Scientist: The target is the preprotein translocase subunit SecA from Bacillaceae, possibly a single domain of it: MNVVHFYENKTSLLNQLLVRIPAIDDNIHIKGRKAKVVEIIQVDDHKYHVNVIFEKITKKQPLTKDLGKKKR

The starting minibinder is: SLERTAARYERIFKRILERLAKANGITVKSFTVTPEPYLEPDEDYAYTHYFEVVGVLKRGNLEVPFDFQEPPFSLELMRGYSRMAVNEFLEAAQ

A model of the two together, with the target as the first chain:
């Protein structure tokens, strides 16, 4: 069983107990959102720091990009 | 219901953590379990909600927050997370 600390950049998100460490490019759910694993650092025999990104911050794009087009 | 499940988790999980923490002189300052929806559920994902557990462990002037989430918590997970929370506190205390 491994302790995994999840981060976005340098901001701590949460800690989780996992049997398997996620791999780079894996998609996971953190705080109800999909995140992609971008970095994995082992900091102890059974403790890892995992950085993720939220490639889609929200399903709704900014209003200026709602149709995929700028107003001007 | 999700609310009744969250309330049951809060009672059981908190008690497990309190017992482990007490052995180290650690107090559970706060402990809350909230059901939360997945914002982008996958088509075949078995769960539409998860439970988030948020709280603070305290001993003297040291306070260490925790934040856990699982679709459901088993008793085994509650014990595992409780050990993790206490161990994180003890590491911060060194």
């Amino acid at each position: 069983m491994n302790v995994v600390h999840f981060y976005e950049n340098k901001t701590s998100l949460l800690n989780q107990l996992l049997v398997r460490i996620p791999a780079i490019d894996d998609n996971i759910h953190i705080k109800g959102r999909k995140a992609k694993v971008v970095e994995i650092i082992q900091v102890d025999d059974h403790k890892y720091h995992v950085n993720v990104i939220f490639e889609k911050i929200t399903k709704k794009q900014p209003l200026t990009k709602d149709l995929g087009k700028k107003k001007r | 219901s999700l609310e009744r499940t969250a309330a049951r988790y809060e009672r059981i999980f908190k008690r497990i953590l309190e017992r482990l923490a007490k052995a180290n002189g650690i107090t559970v300052k706060s402990f809350t379990v909230t059901p939360e929806p997945y914002l982008e559920p996958d088509e075949d994902y078995a769960y539409t909600h998860y439970f988030e557990v948020v709280g603070v462990l305290k001993r003297g002037n040291l306070e260490v927050p925790f934040d856990f989430q699982e679709p459901p918590f088993s008793l085994e997970l509650m014990r595992g997370y409780s050990r993790m929370a206490v161990n994180e506190f003890l590491e911060a205390a060194q």

All structures and binding effects discussed here are computed, not measured.

What happens with Q69R, in the binder's third strand?

Colleague: It ranks far worse. Q69 rests against target L14 and hydrogen-bonds to the backbone of H29 and K31, whereas the arginine candidate has no reliable placement. A long, positive side chain may be unwelcome so near K31.

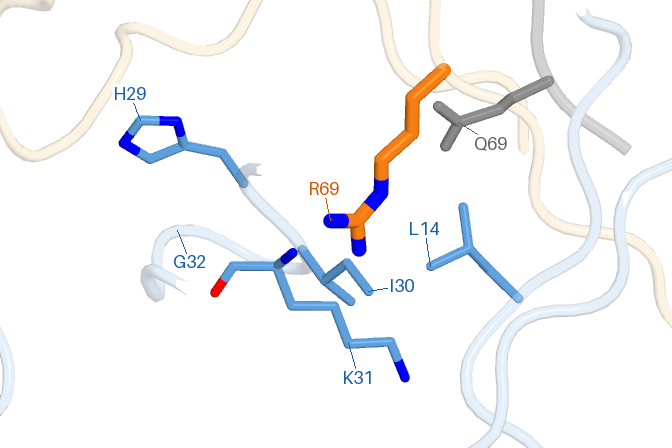
Q69R, with the old side chain gray, the new one orange, and target L14, H29, I30, K31 and G32 blue. Dashes in these pictures mark polar contacts in a single prediction; the text goes by what most predictions agree on, which may be fewer bonds.

Scientist: And M84I, in the binder's second helix?

Colleague: Predicted affinity is about unchanged. Isoleucine covers target V3, N15 and L17 as methionine does, so another hydrophobic side chain seems acceptable, although binder E88 loses its hydrogen bond to target H5. Only improvements enter the parent sequence, so M84 stays.

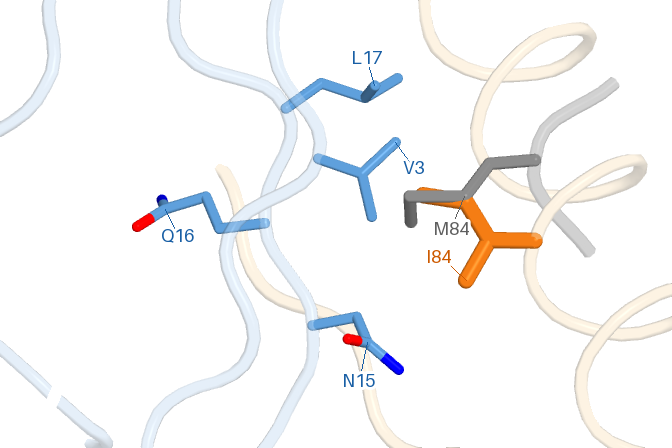
M84I beside target V3, N15, Q16 and L17.

Scientist: What about E40A, in a binder loop?

Colleague: It comes out level. Glutamate only grazes target H29, G32 and K34, and alanine still brushes the first two, so there is apparently little to lose.

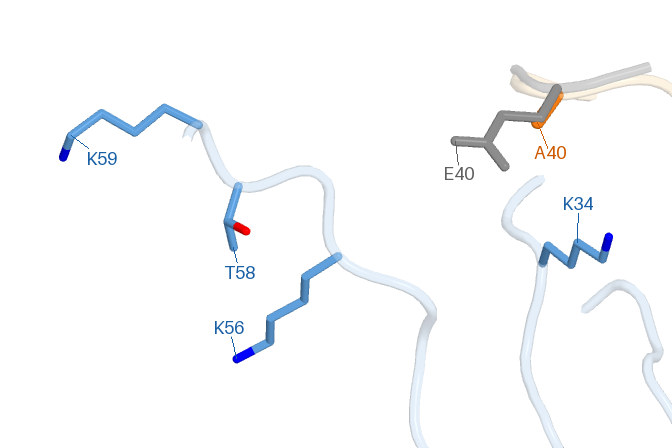
E40A with target K34, K56, T58 and K59.

Scientist: E91R reverses a charge in the second helix. How does it fare?

Colleague: It ranks about the same. A salt bridge to target K47 gives way to two neighboring positive charges, and binder E88 loses its bond to target H5. That looks unfavorable, and the contacts don't explain the tolerance.

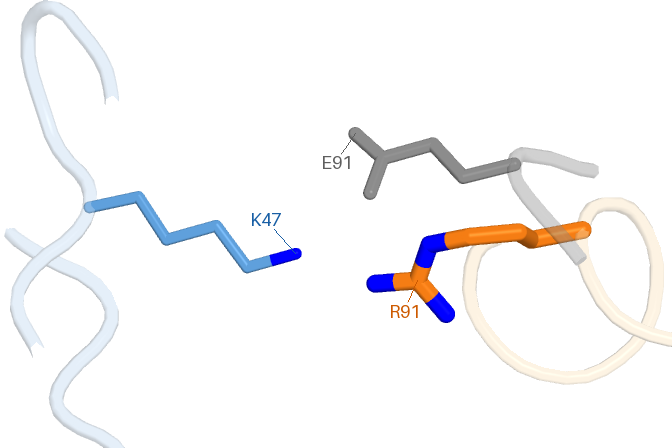
E91R next to target K47.

Scientist: Does the loop swap A46P matter?

Colleague: The predicted effect is neutral. Neither residue keeps in contact with the target, and the loop seems to accommodate proline's restricted backbone.

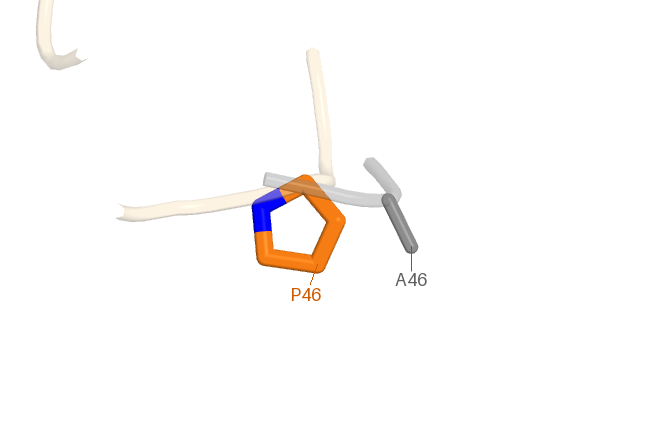
A46P, with no target residue near enough to draw.

Scientist: What does Q69E do?

Colleague: Predicted affinity increases, and E69 joins the parent sequence. Glutamate keeps the contact with target L14 and the hydrogen bond to the K31 backbone, but drops the one to H29. It is nearly glutamine's shape, so its negative charge probably suits the surroundings of K31, even without a salt bridge.

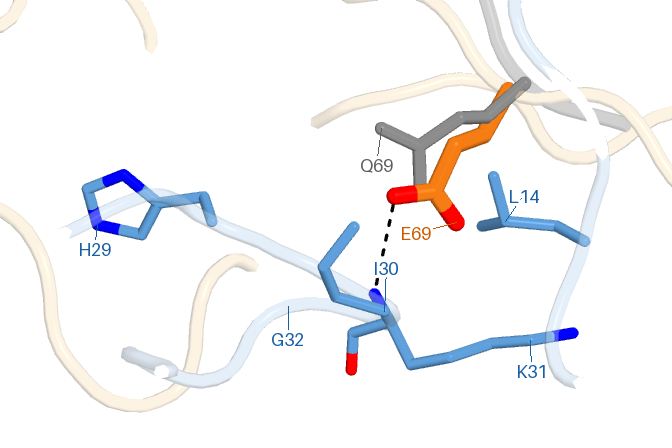
Q69E among target L14, H29, I30, K31 and G32.

Scientist: And lysine there, E69K?

Colleague: The predicted effect is strongly negative. In place of glutamate's contacts with target L14 and K31, there is no dependable docking arrangement. Both lysine and arginine fare badly, and glutamate beats glutamine, which suggests that charge matters here.

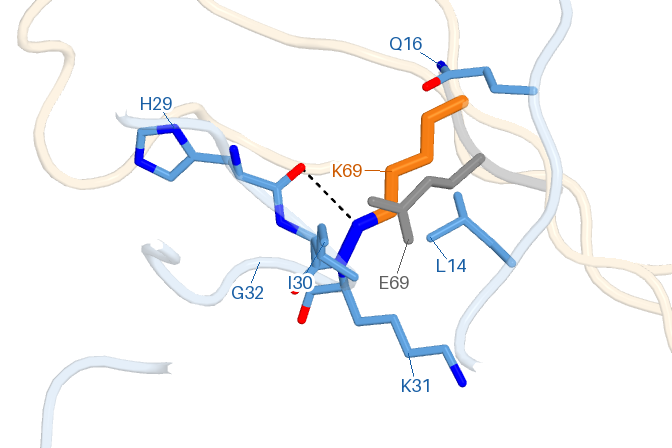
E69K with target L14, Q16, H29, I30, K31 and G32.

Scientist: How about the next residue along the strand, with E70T?

Colleague: That candidate comes out far behind in the prediction. E70 only skims target Q16 and L17, yet with threonine the binder's position becomes uncertain. Such faint contacts don't account for so large a loss.

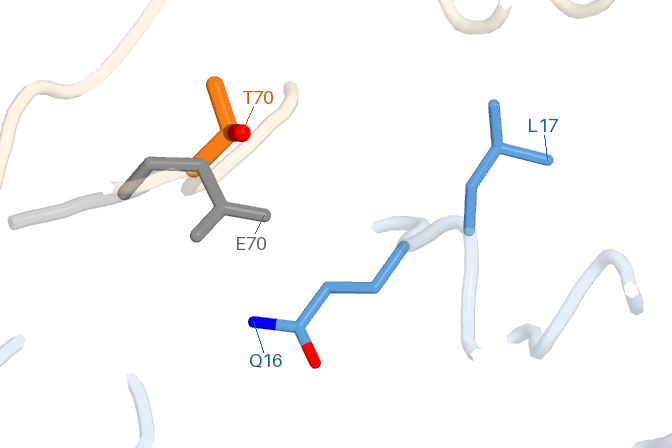
E70T near target Q16 and L17.

Scientist: What follows from E88V, in the second helix?

Colleague: The ranking hardly moves. Valine gives up the hydrogen bond to target H5 and the salt bridge to K47, and the binder shifts. Its D67 loses contact with target L14 and a backbone bond to N15, and its F68 also leaves N15. Meanwhile, binder E69 settles against target K31 and forms a salt bridge, which may compensate.

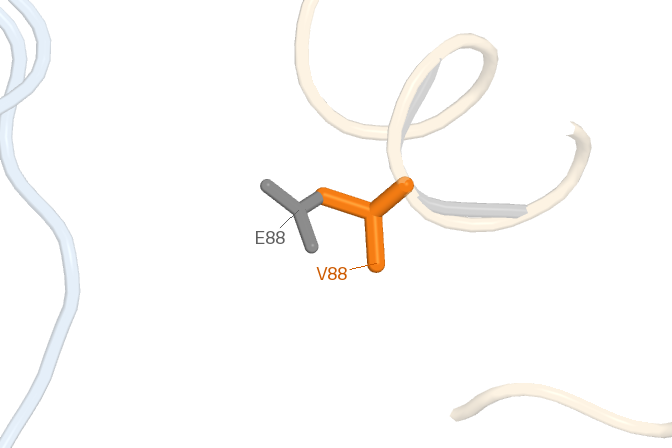
E88V, with the old binder laid onto the new pose and no target residue close enough to draw.

Scientist: And F68Q, in the third strand?

Colleague: It is predicted to diminish binding. Phenylalanine lies against target N15, while glutamine makes no lasting contact. Binder D67 also leaves target L14, and binder E88 trades its salt bridge with target K47 for a hydrogen bond to N15. The aromatic ring may help seat this strand.

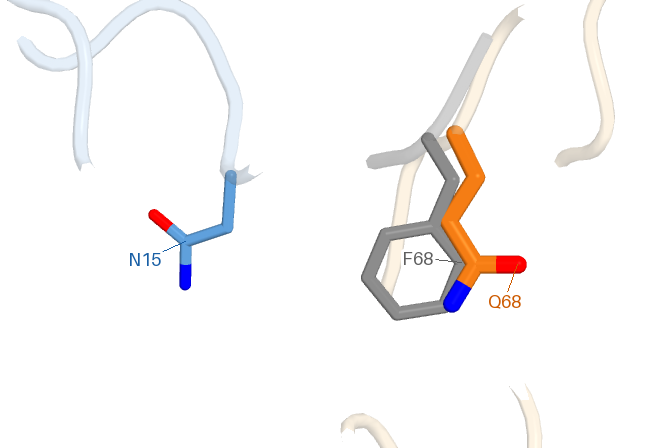
F68Q beside target N15.

Scientist: What about D44E, in the loop?

Colleague: It roughly ties with the parent sequence. The side chain grows by one carbon and keeps its charge, and neither version steadily engages the target.

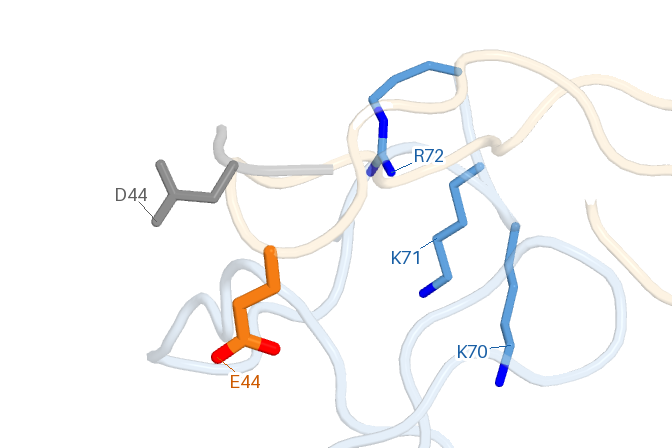
D44E with target K70, K71 and R72.

Scientist: Back in the third strand, how does D67V rank?

Colleague: Far better, so V67 is carried forward alongside E69. Valine retains the contact with target L14 and the backbone-to-backbone hydrogen bond with N15, while giving up a salt bridge to K31. Its branched, nonpolar side chain favors strands and suits a leucine neighbor, which plausibly outweighs the lost charge pair.

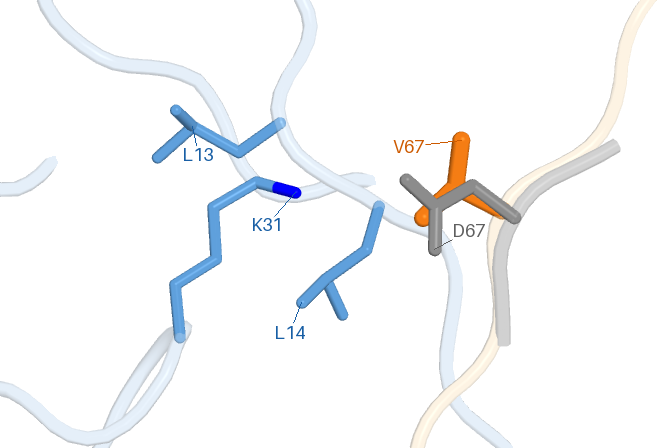
D67V alongside target L13, L14 and K31.

Scientist: What does an aromatic residue in the loop do, with E40Y?

Colleague: Predicted binding stays about where it is. In this parent sequence, E40 touches target I57 and sits near the like-charged E55. Tyrosine removes that pairing and lies against I57 and Q61, but the added contact brings no evident benefit.

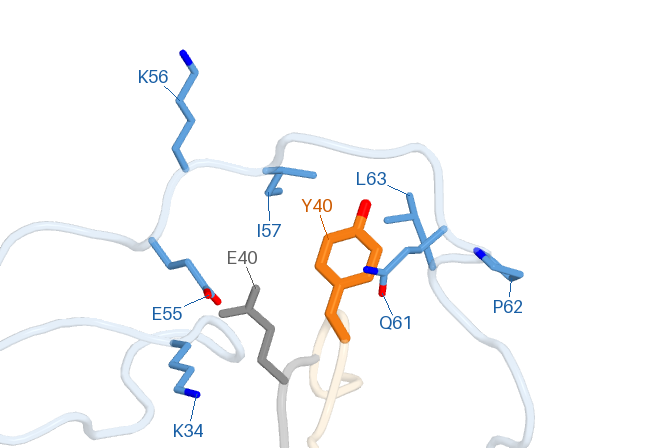
E40Y with target residues including K34, E55, I57 and Q61.

Scientist: And Y81M, in the second helix?

Colleague: Predicted affinity decreases sharply. Tyrosine presses against target Q16 and L17 and hydrogen-bonds to the L17 backbone, while methionine leaves no trustworthy model of the complex. It lacks both the ring and the hydroxyl, so either or both could matter.

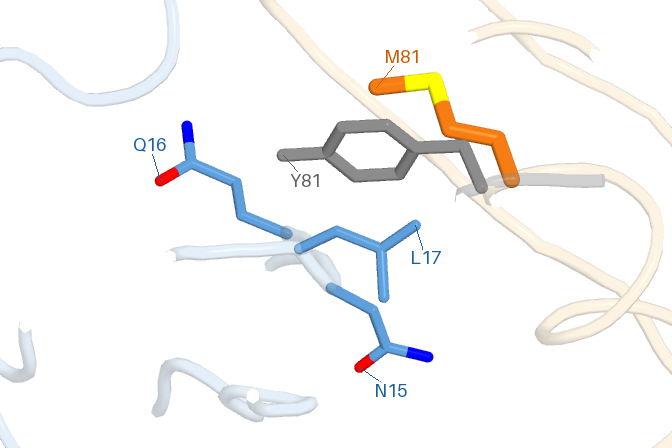
Y81M near target N15, Q16 and L17.

Scientist: One helical turn along, what about M84Q?

Colleague: This candidate ranks much worse. Methionine covers target V3, N15 and L17, and with glutamine the binder cannot be placed with confidence. Since isoleucine is tolerated in the starting sequence, the likely problem is a polar amide facing a largely hydrophobic patch.

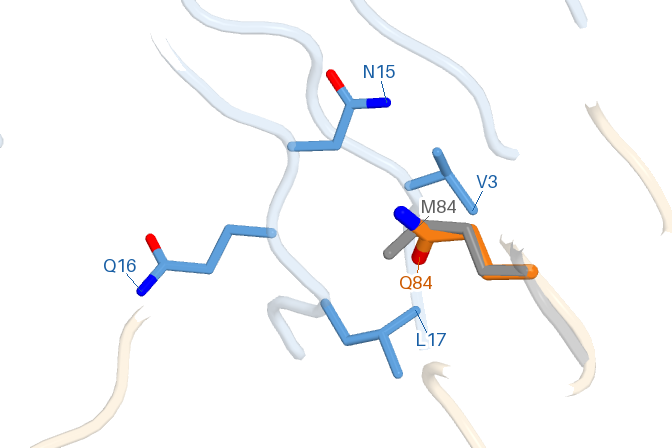
M84Q laid onto the earlier design's pose, with target V3, N15, Q16 and L17.

Scientist: How does the loop swap Y45M come out?

Colleague: It is predicted to boost binding, and M45 enters the parent sequence. Tyrosine has no persistent target contact, whereas methionine leans on target H29 and makes a backbone hydrogen bond to R72. Binder E40 also gains a backbone bond with target G32 and contacts with R33 and K34, though binder L39 leaves R33. The flexible side chain may let the loop settle more closely.

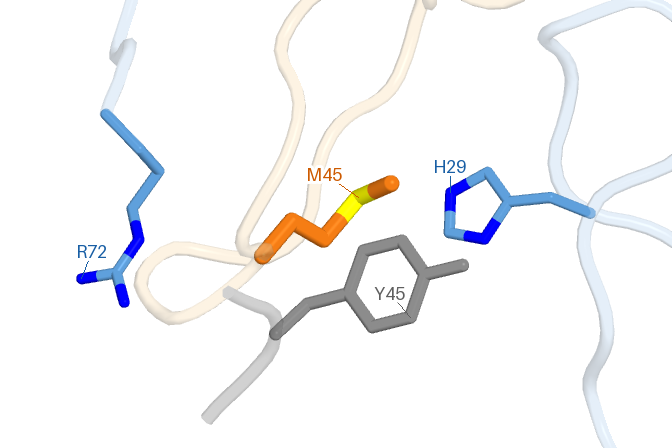
Y45M with target H29 and R72.

Scientist: And L39F, in the same loop?

Colleague: There is no clear change in rank. Phenylalanine keeps the backbone bond with target G32 and reaches I57. However, binder E40 loses its backbone bonds to target H29 and G32 and its contact with R33, so gain and loss may cancel.

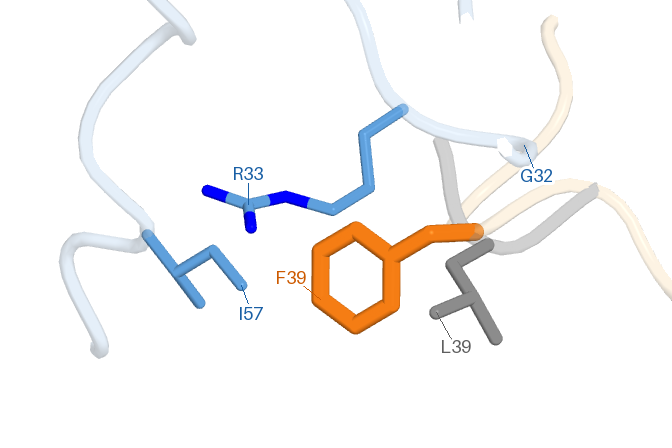
L39F near target G32, R33 and I57.

Scientist: What about reversing its neighbor's charge with E40K?

Colleague: It comes out about even. By now E40 hydrogen-bonds with target H29, G32 and K34 and nestles against R33, K34 and I57, while lysine makes only glancing contact with H29, K34 and T58. The contacts don't explain the tie, though it echoes the alanine and tyrosine candidates.

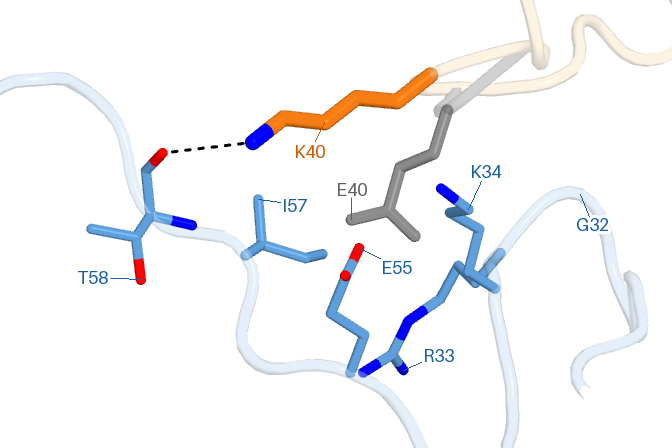
E40K with target G32, R33, K34, E55, I57 and T58.

Scientist: What happens if V67D puts aspartate back in the third strand?

Colleague: The predicted effect is negative, so valine stays. Aspartate keeps the contacts with target L14 and N15 and restores the K31 salt bridge, while binder E40 loses touch with target I57. Valine thus ranks above aspartate in both backgrounds, again suggesting that strand preference or nonpolar character counts for more here.

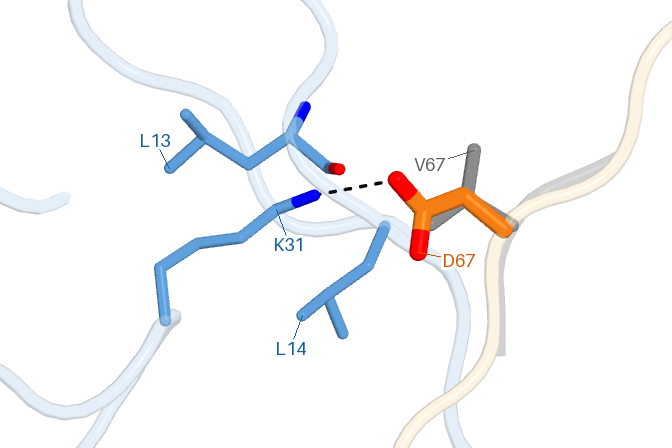
V67D beside target L13, L14 and K31.

Scientist: Which design is best overall?

Colleague: The one carrying Q69E, D67V and Y45M, which ranks far better than the start and has a confidently predicted interface. Its sequence is: SLERTAARYERIFKRILERLAKANGITVKSFTVTPEPYLEPDEDMAYTHYFEVVGVLKRGNLEVPFVFEEPPFSLELMRGYSRMAVNEFLEAAQ

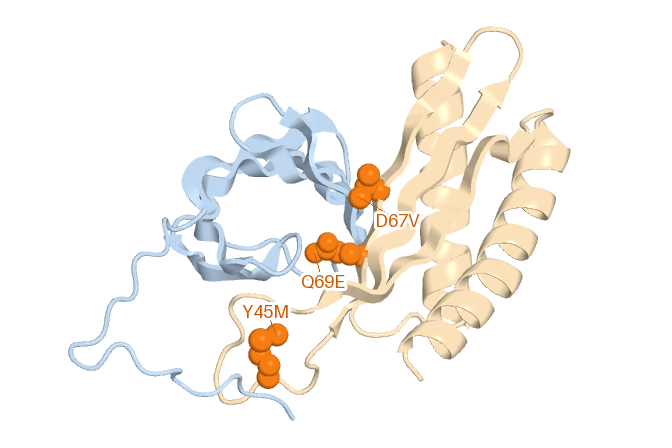
The final complex, with the target pale blue, the binder pale orange and the side chains that differ from the start as orange spheres.

Scientist: So what does this target want from a binder?

Colleague: The predictions favor a third strand fitted against target L14 and N15, with valine at binder position 67, phenylalanine at 68 and glutamate at 69, near target K31. They also prefer glutamate to threonine at 70, for unclear reasons. In the second helix, they favor tyrosine at 81, against target Q16 and L17, and a hydrophobic residue at 84, either methionine or isoleucine, over target V3 and L17.

In the loop, methionine at 45 is preferred, touching target H29. Binder Y38, Y50 and E52 also meet the target's H29 to G32 stretch, and binder D42 pairs with target K34, but no swap tests their importance.

The predictions argue against positive charge at 69, aspartate at 67, glutamine at 68 or 84, and methionine at 81. Positions 39, 40, 44, 46, 88 and 91 tolerate the swaps tried. A modelled salt bridge alone is a weak reason to keep a residue: those at 88 and 91 can each go with little change in rank, and position 67 ranks better with valine instead.